Client: The target is a KTSC domain-containing protein from Eubacterium.

Target sequence: MSMHFVASTLVDSIGYHNGNLYIQFKSGNLYEYFNVPFRHYQGMLAAESVGKYYGRHIRGQYPRKKIAYSL

Starting minibinder: MNEKELFIHKPPSDFKKFKNKKVREELEKLKKENERLLKKTGAKGKAVGVEEIKDDEESAKRVIRRKIFTITILRIILKKQ

In silico complex, binder last:
């Protein structure tokens, strides 16, 4: 599993494991995106604007599930 | 490339630099849960990026939130196994 804390005004953290991309937004919301190619995780890490990459390549293009934080 | 590896921001190993006792206790609790889940999932953490951590309220909140993020993902992975 790979996770990174990114510099972005929209995205706080991203992670990746076995085809699933995890994005925590600055709003506090966490989503699990299914069947995301590893290339997109790499692209987000390398992007000059992580938020722009997200909007262009991820948003609305993969099924997702909102994850509730529960301790 | 190993897609099964966990790349995480490595938190400070000594939370005693946070002077607030409630912050230190919360971080220790989260550290223990994180270690338990890493063992159960078999995930290997890979440190990426090192950030200087200041002893202030915003830094403490950020460290706590990111530990909770990691724990939440590990629980999802464990549930799928």
């Amino acid at each position: 599993m790979s996770m990174h804390f990114v510099a972005s005004t929209l995205v706080d953290s991203i992670g990746y494991h076995n085809g699933n991309l995890y994005i925590q937004f600055k709003s506090g919301n966490l989503y699990e995106y299914f069947n995301v190619p590893f290339r997109h995780y790499q692209g987000m890490l390398a992007a000059e604007s992580v938020g722009k990459y997200y909007g262009r390549h991820i948003r609305g293009q993969y099924p997702r599930k909102k994850i509730a934080y529960s301790l | 490339m190993n897609e099964k590896e966990l790349f995480i921001h490595k938190p400070p190993s000594d939370f005693k630099k946070f002077k607030n006792k409630k912050v230190r206790e919360e971080l220790e609790k989260l550290k223990k849960e994180n270690e338990r889940l890493l063992k159960k999932t078999g995930a290997k953490g890979k440190a990426v990026g090192v950030e200087e951590i200041k002893d202030d309220e915003e830094s403490a909140k950020r460290v706590i939130r990111r530990k909770i993020f990691t724990i939440t993902i590990l629980r999802i992975i464990l549930k799928k196994q």

Every structure and change in binding here is predicted, not measured.

If we swap in E5I, does the binder hold the target any differently?

Consultant: Binder E5, in the first strand, only grazes target Y16. The predicted hold is about the same, so the starting design remains the incumbent. I5 finds no lasting contact, and the binder shifts, bringing its R66 near the like charge of target K26.

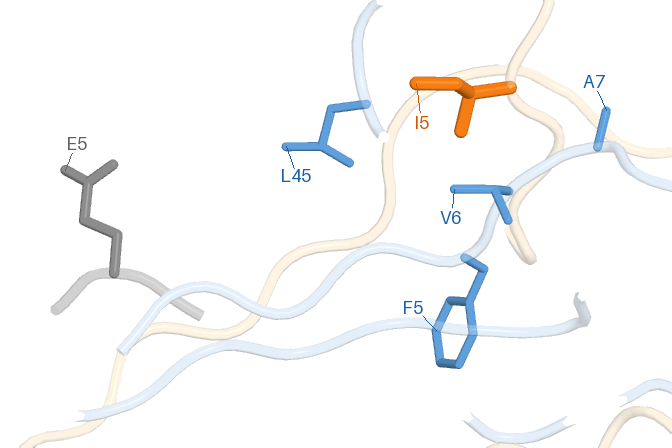
E5I near target F5, V6, A7 and L45, with the old binder overlaid on the new pose (old side chain gray, new orange, target residues blue). Throughout, dashed lines are the polar contacts of just the one model drawn; a bond that most other predictions lack is treated as absent in the text.

Client: Is binding preserved, improved or reduced following F69M and T72G?

Consultant: Both sit in the binder's second helix, where F69 rests against target M3, S13, I14, Q24 and L30, and T72 against target L30 and Y69. Predicted binding is reduced, and the incumbent stays. No reliable pose emerges. Removing an aromatic ring and introducing helix-weakening glycine could both contribute.

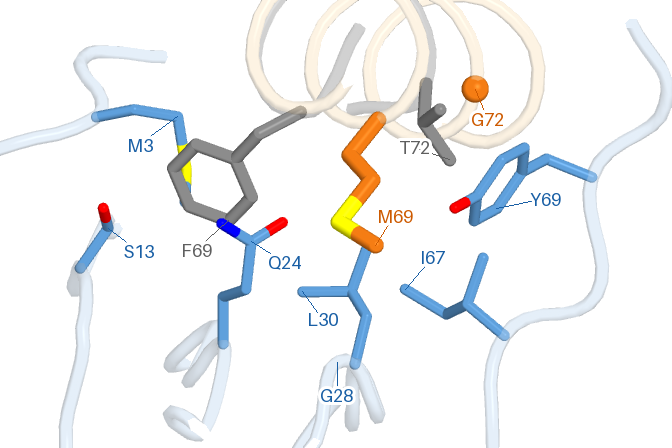
F69M and T72G with target M3, S13, Q24, L30 and Y69.

Client: Does binding get worse or better with E3K?

Consultant: Binder E3, in the opening loop, lies against target Y16 and F38. Better, the predictions say, so E3K enters the incumbent. K3 hydrogen-bonds to target H17 through its backbone, which doesn't establish any need for positive charge.

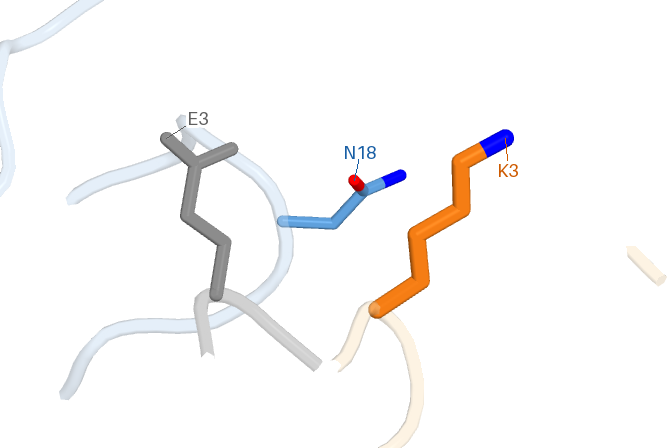
E3K near target N18, with the old binder overlaid on the new pose.

Client: I8V, I68N and I76A: keep or toss, binding-wise?

Consultant: The backbone of binder I8, in the first strand, hydrogen-bonds to target Y41. In the second helix, I68 meets target Y69 and L71, and I76 meets target I67. Either, as predicted binding is about the same; the incumbent stays. All three replacements make only glancing contact. Binder F69 gains packing against target G15, which may compensate.

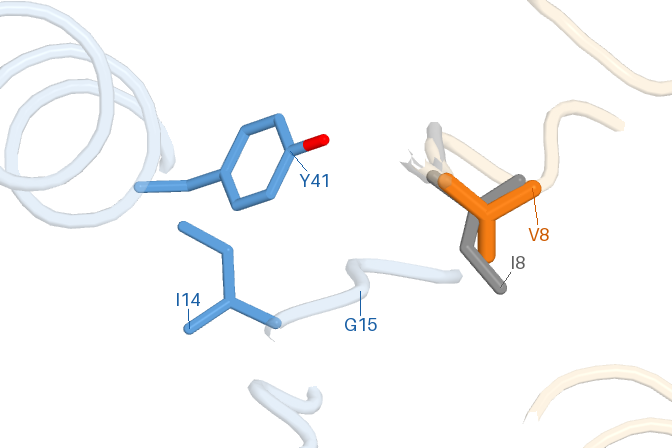
I8V with target I14, G15 and Y41.

Client: Would dropping I68K with T72W from the panel mean missing a better binder?

Consultant: Binder I68 contacts target Y69 and L71, while T72 contacts target L30 and Y69. No, drop it; predicted binding declines. K68 retains only L71. W72 spreads across target L30 and I67 through L71 and bonds to the backbone of target S70, while binder R75 loses its bond there. The added bulk may not repay the displaced interactions.

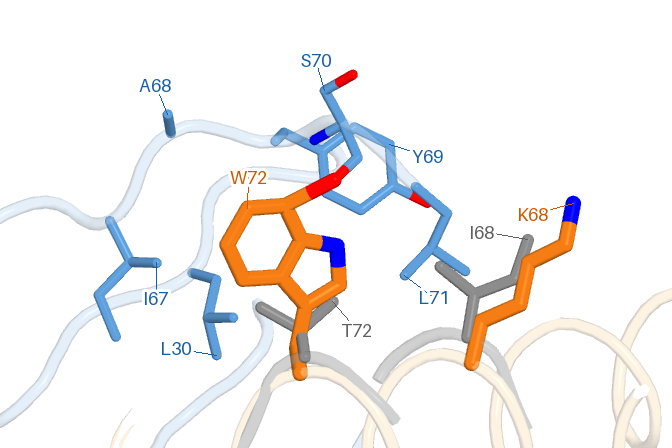
T72W and I68K with target L30 and I67 through L71.

Client: Should the R65D, T72F and I73L variant be considered a downgrade?

Consultant: Along the binder's second helix, R65 touches target Q24, T72 target L30 and Y69, and I73 target Y22. Yes, a large predicted downgrade, without a dependable pose. Aspartate may repel target D12, the starting design's partner for R65, and phenylalanine may crowd the interface, but neither is isolated.

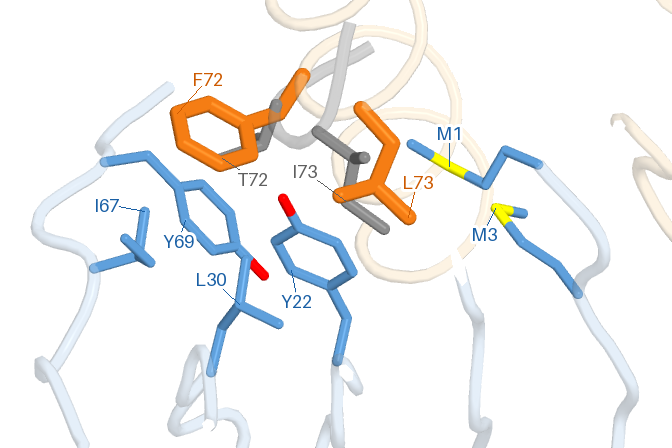
T72F and I73L with target Y22, L30, I67 and Y69.

Client: If we swap in I8L, does the hold change?

Consultant: Binder I8 has that backbone bond to target Y41. Yes, the modelled hold weakens, so the incumbent stays. L8 instead packs and pairs backbones with target M1, while binder F7 pairs with target S2. The helix loses contacts with target S70 and L71. Losing a beta-branched side chain, which suits strands, may favor a poorer strand pairing.

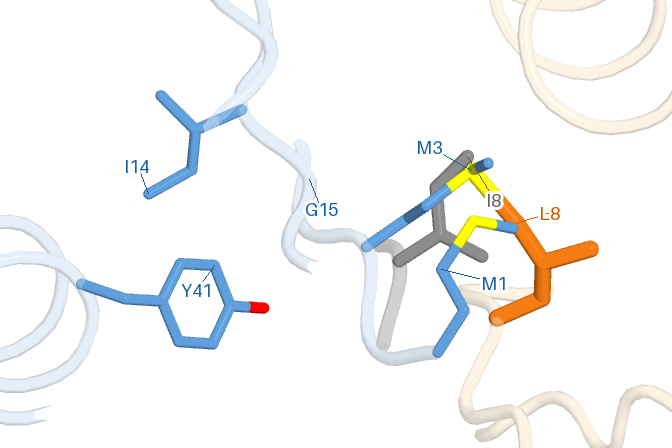
I8L with target M1, M3, I14, G15 and Y41.

Client: Is binding preserved, improved or reduced following I68Q, F69R and I73Y?

Consultant: Binder F69 covers target S13, I14, Y22, Q24 and L30, flanked by I68 on target Y69 and L71 and I73 on target Y22. Greatly reduced, by prediction. The variant cannot be placed with confidence. Putting charged and polar groups on this hydrophobic helix face probably makes it costly to bury.

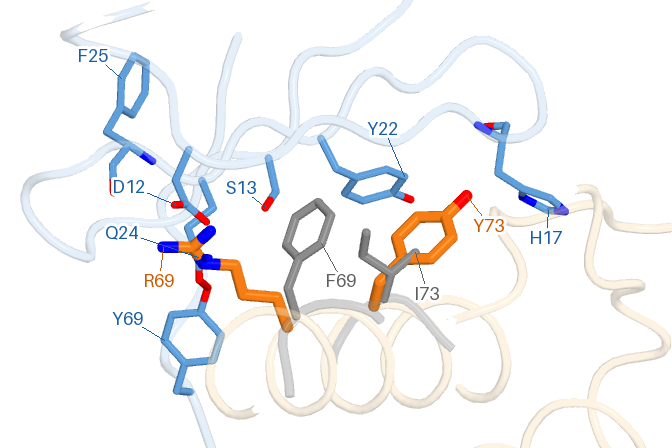
F69R and I73Y overlaid on the earlier pose, near target S13, H17, Y22 and Q24.

Client: Does binding get worse or better with A43L and K80R?

Consultant: Binder A43, in a loop, has no stable contact; K80, ending the second helix, forms a salt bridge with target E32. Better, by prediction, and both carry forward. L43 reaches target H17, while R80 keeps the bridge despite nearby positive target K65. Binder H9 and R66 also gain contacts with target S13. Leucine's longer reach plausibly helps, though the credit cannot be divided.

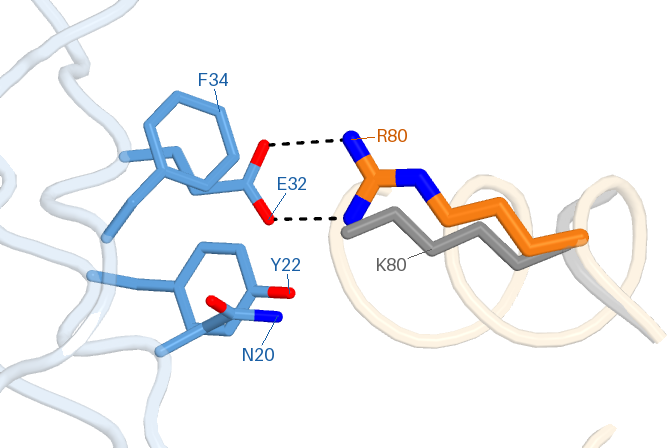
K80R with target N20, Y22, E32 and F34.

Client: K3E with V48I: keep or toss?

Consultant: Binder K3 bonds through its backbone to target H17 and touches N18; V48, in the second strand, meets target L45. Either; predicted binding is essentially unaffected, and the incumbent stays. E3 retains both contacts, suggesting that charge matters little there in this design. I48 adds target Y41, while binder H9 loses target S13.

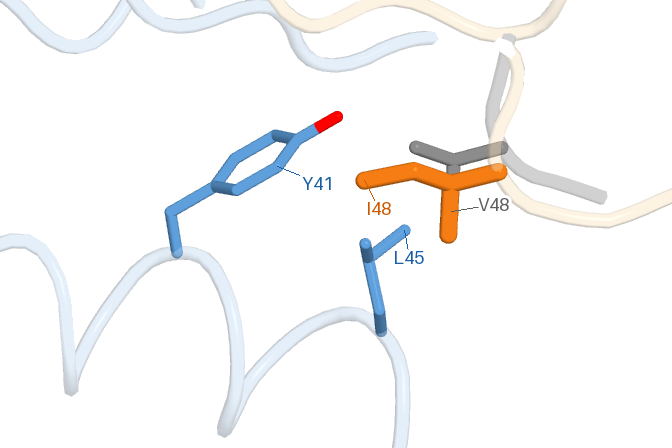
V48I with target Y41 and L45.

Client: Would dropping I73L with R80S mean missing a better binder?

Consultant: Binder I73 sits against target Y22, and R80 pairs with target E32. No, drop it; predicted binding falls sharply. L73 keeps Y22 and adds target M1 and M3, while S80 hydrogen-bonds to target H17. The binder shifts, and its F7 loses backbone pairing with target Y16. Losing both that pairing and the salt bridge probably outweighs the gains.

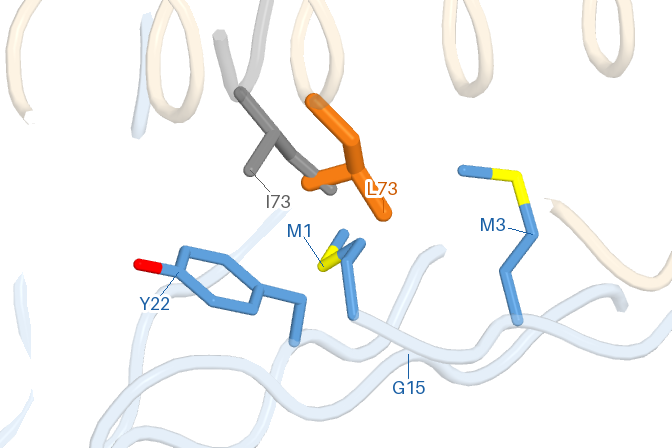
I73L with target M1, M3, G15 and Y22.

Client: Is F7H with K67Y a downgrade from the incumbent?

Consultant: Binder F7, in the first strand, pairs backbones with target Y16 and nestles among Y16, F38 and Y41. Binder K67, in the second helix, has no regular partner. No, a predicted upgrade, and both join the incumbent. H7 keeps the same contacts, Y67 gains none, and binder H9, R65 and R66 lose some. The contacts don't explain the improvement.

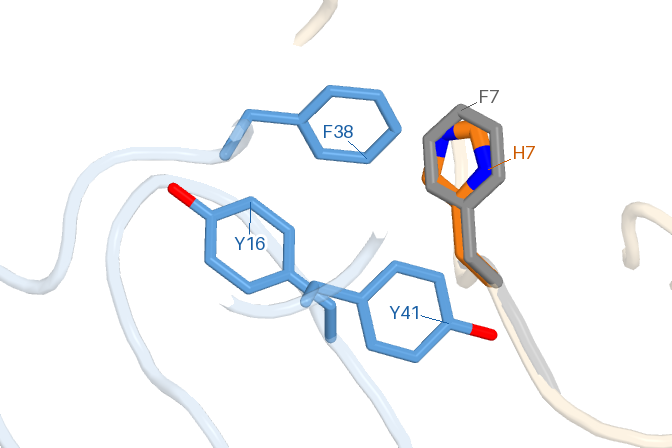
F7H with target Y16, F38 and Y41.

Client: If we swap in L6V, F69E and I76K, does the binder hold on differently?

Consultant: Binder L6, in the first strand, brushes target Y16 and H17; F69 fills the patch around target Y22 and L30; I76 meets target I67. Yes, it is predicted to lose much of its hold, and no trustworthy pose remains. Burying charges where hydrophobic side chains fit is the likely problem.

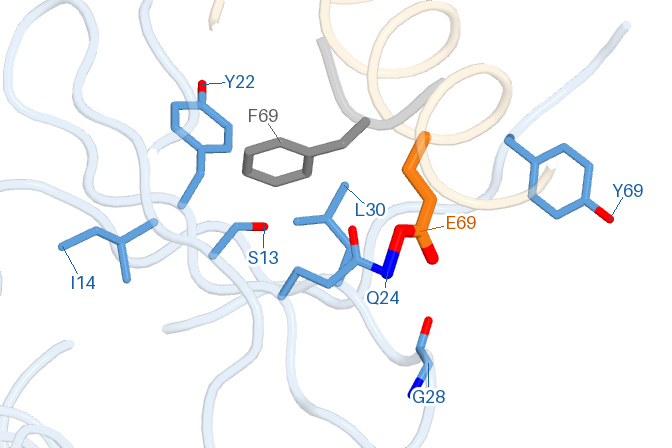
F69E with target S13, I14, Y22, Q24 and L30.

Client: Is binding preserved, improved or reduced following H7I, T72I and R80E?

Consultant: Binder H7 engages target Y16, F38 and Y41, T72 touches target L30 and Y69, and R80 bridges to target E32. Predicted binding is reduced. In a shifted pose, I7 pairs with target M3, I72 adds target I67, and E80 has no lasting partner. Binder K3 and L43 leave target H17. Repulsion between E80 and target E32 may contribute.

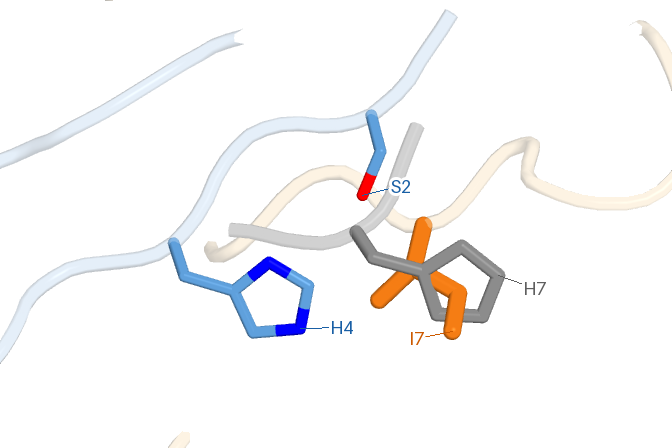
H7I near target S2 and H4, with the old binder overlaid on the new pose.

Client: Does binding get worse or better with I8F, P11L and R62W?

Consultant: Binder I8 lies against target G15; P11, in a loop, and R62, in the second helix, have no persistent contacts. Better, by prediction, and all three carry forward. F8 only skims target I14 and Y41, and L11 and W62 remain unengaged. Binder H9 now packs against target S13 and I14 and bonds to the I14 backbone, though bonds to target Y41 and S70 disappear. The benefit may be indirect, through a better-seated strand.

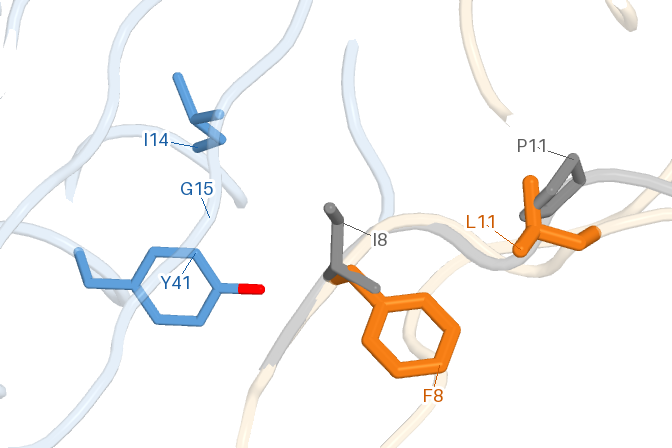
I8F and P11L with target I14, G15 and Y41.

Client: L6I with K10I: keep or toss?

Consultant: Binder L6 lightly touches target Y16 and H17, and loop residue K10 has no steady partner. Toss; predicted binding worsens. I6 settles against target H17 and I10 stays unengaged, but binder H9 loses its bond to target I14. That loss may contribute.

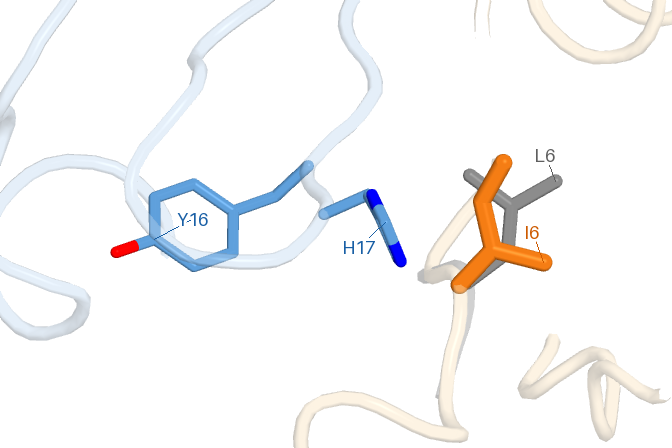
L6I with target Y16 and H17.

Client: Would dropping L6I with V50A mean missing a better binder?

Consultant: Binder L6 grazes target Y16 and H17, and loop residue V50 grazes target S2 and H4. No, drop it; predicted binding declines. I6 again meets target H17, and A50 has no stable contact. The contacts explain little. L6I is the shared suspect in these two variants, but never appears alone.

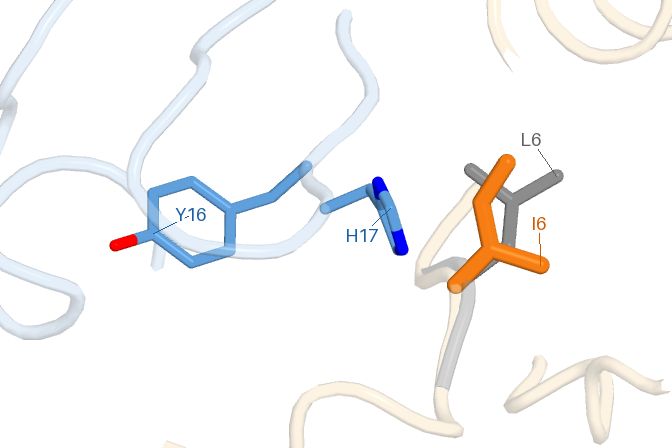
L6I beside target Y16 and H17.

Client: Which design comes out best overall?

Consultant: The incumbent carrying E3K, F7H, I8F, P11L, A43L, R62W, K67Y and K80R. It is predicted to bind far better than the start, with a confidently modelled interface.

Its sequence: MNKKELHFHKLPSDFKKFKNKKVREELEKLKKENERLLKKTGLKGKAVGVEEIKDDEESAKWVIRRYIFTITILRIILKRQ

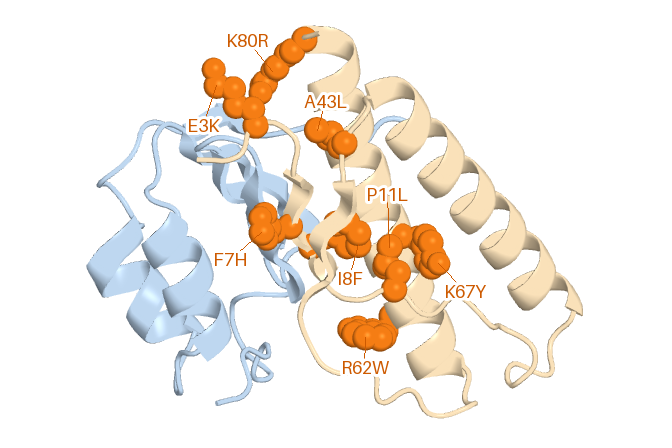
The final complex, with the target pale blue, the binder pale orange and side chains that differ from the start as orange spheres.

Client: What does this target want from a binder?

Consultant: The predictions favor a largely hydrophobic helix face centered on aromatic F69, which covers target S13, I14, G15, Y22, Q24 and L30. Around it, compact T72 meets target L30 and Y69, and I73 meets target Y22. Binder positions 68 and 76 seem more forgiving, tolerating asparagine and alanine in one combination. Positive side chains suit the edges, with binder R65 and R66 near target D12, and R80 at target E32.

They also favor a first strand whose position 7 pairs backbones with target Y16 and sets a ring against target F38 and Y41, with binder H9 bonding to target I14. Hydrophobic binder residues 43 and 48 add packing against target H17 and L45, respectively.

They disfavor variants with charge at binder position 69, glycine or large rings at 72, no positive charge at 80, or leucine at 8, although only the last is tested alone. Avoid chasing extra contacts with the target's first few residues: variants that draw the strand back there are predicted to bind worse.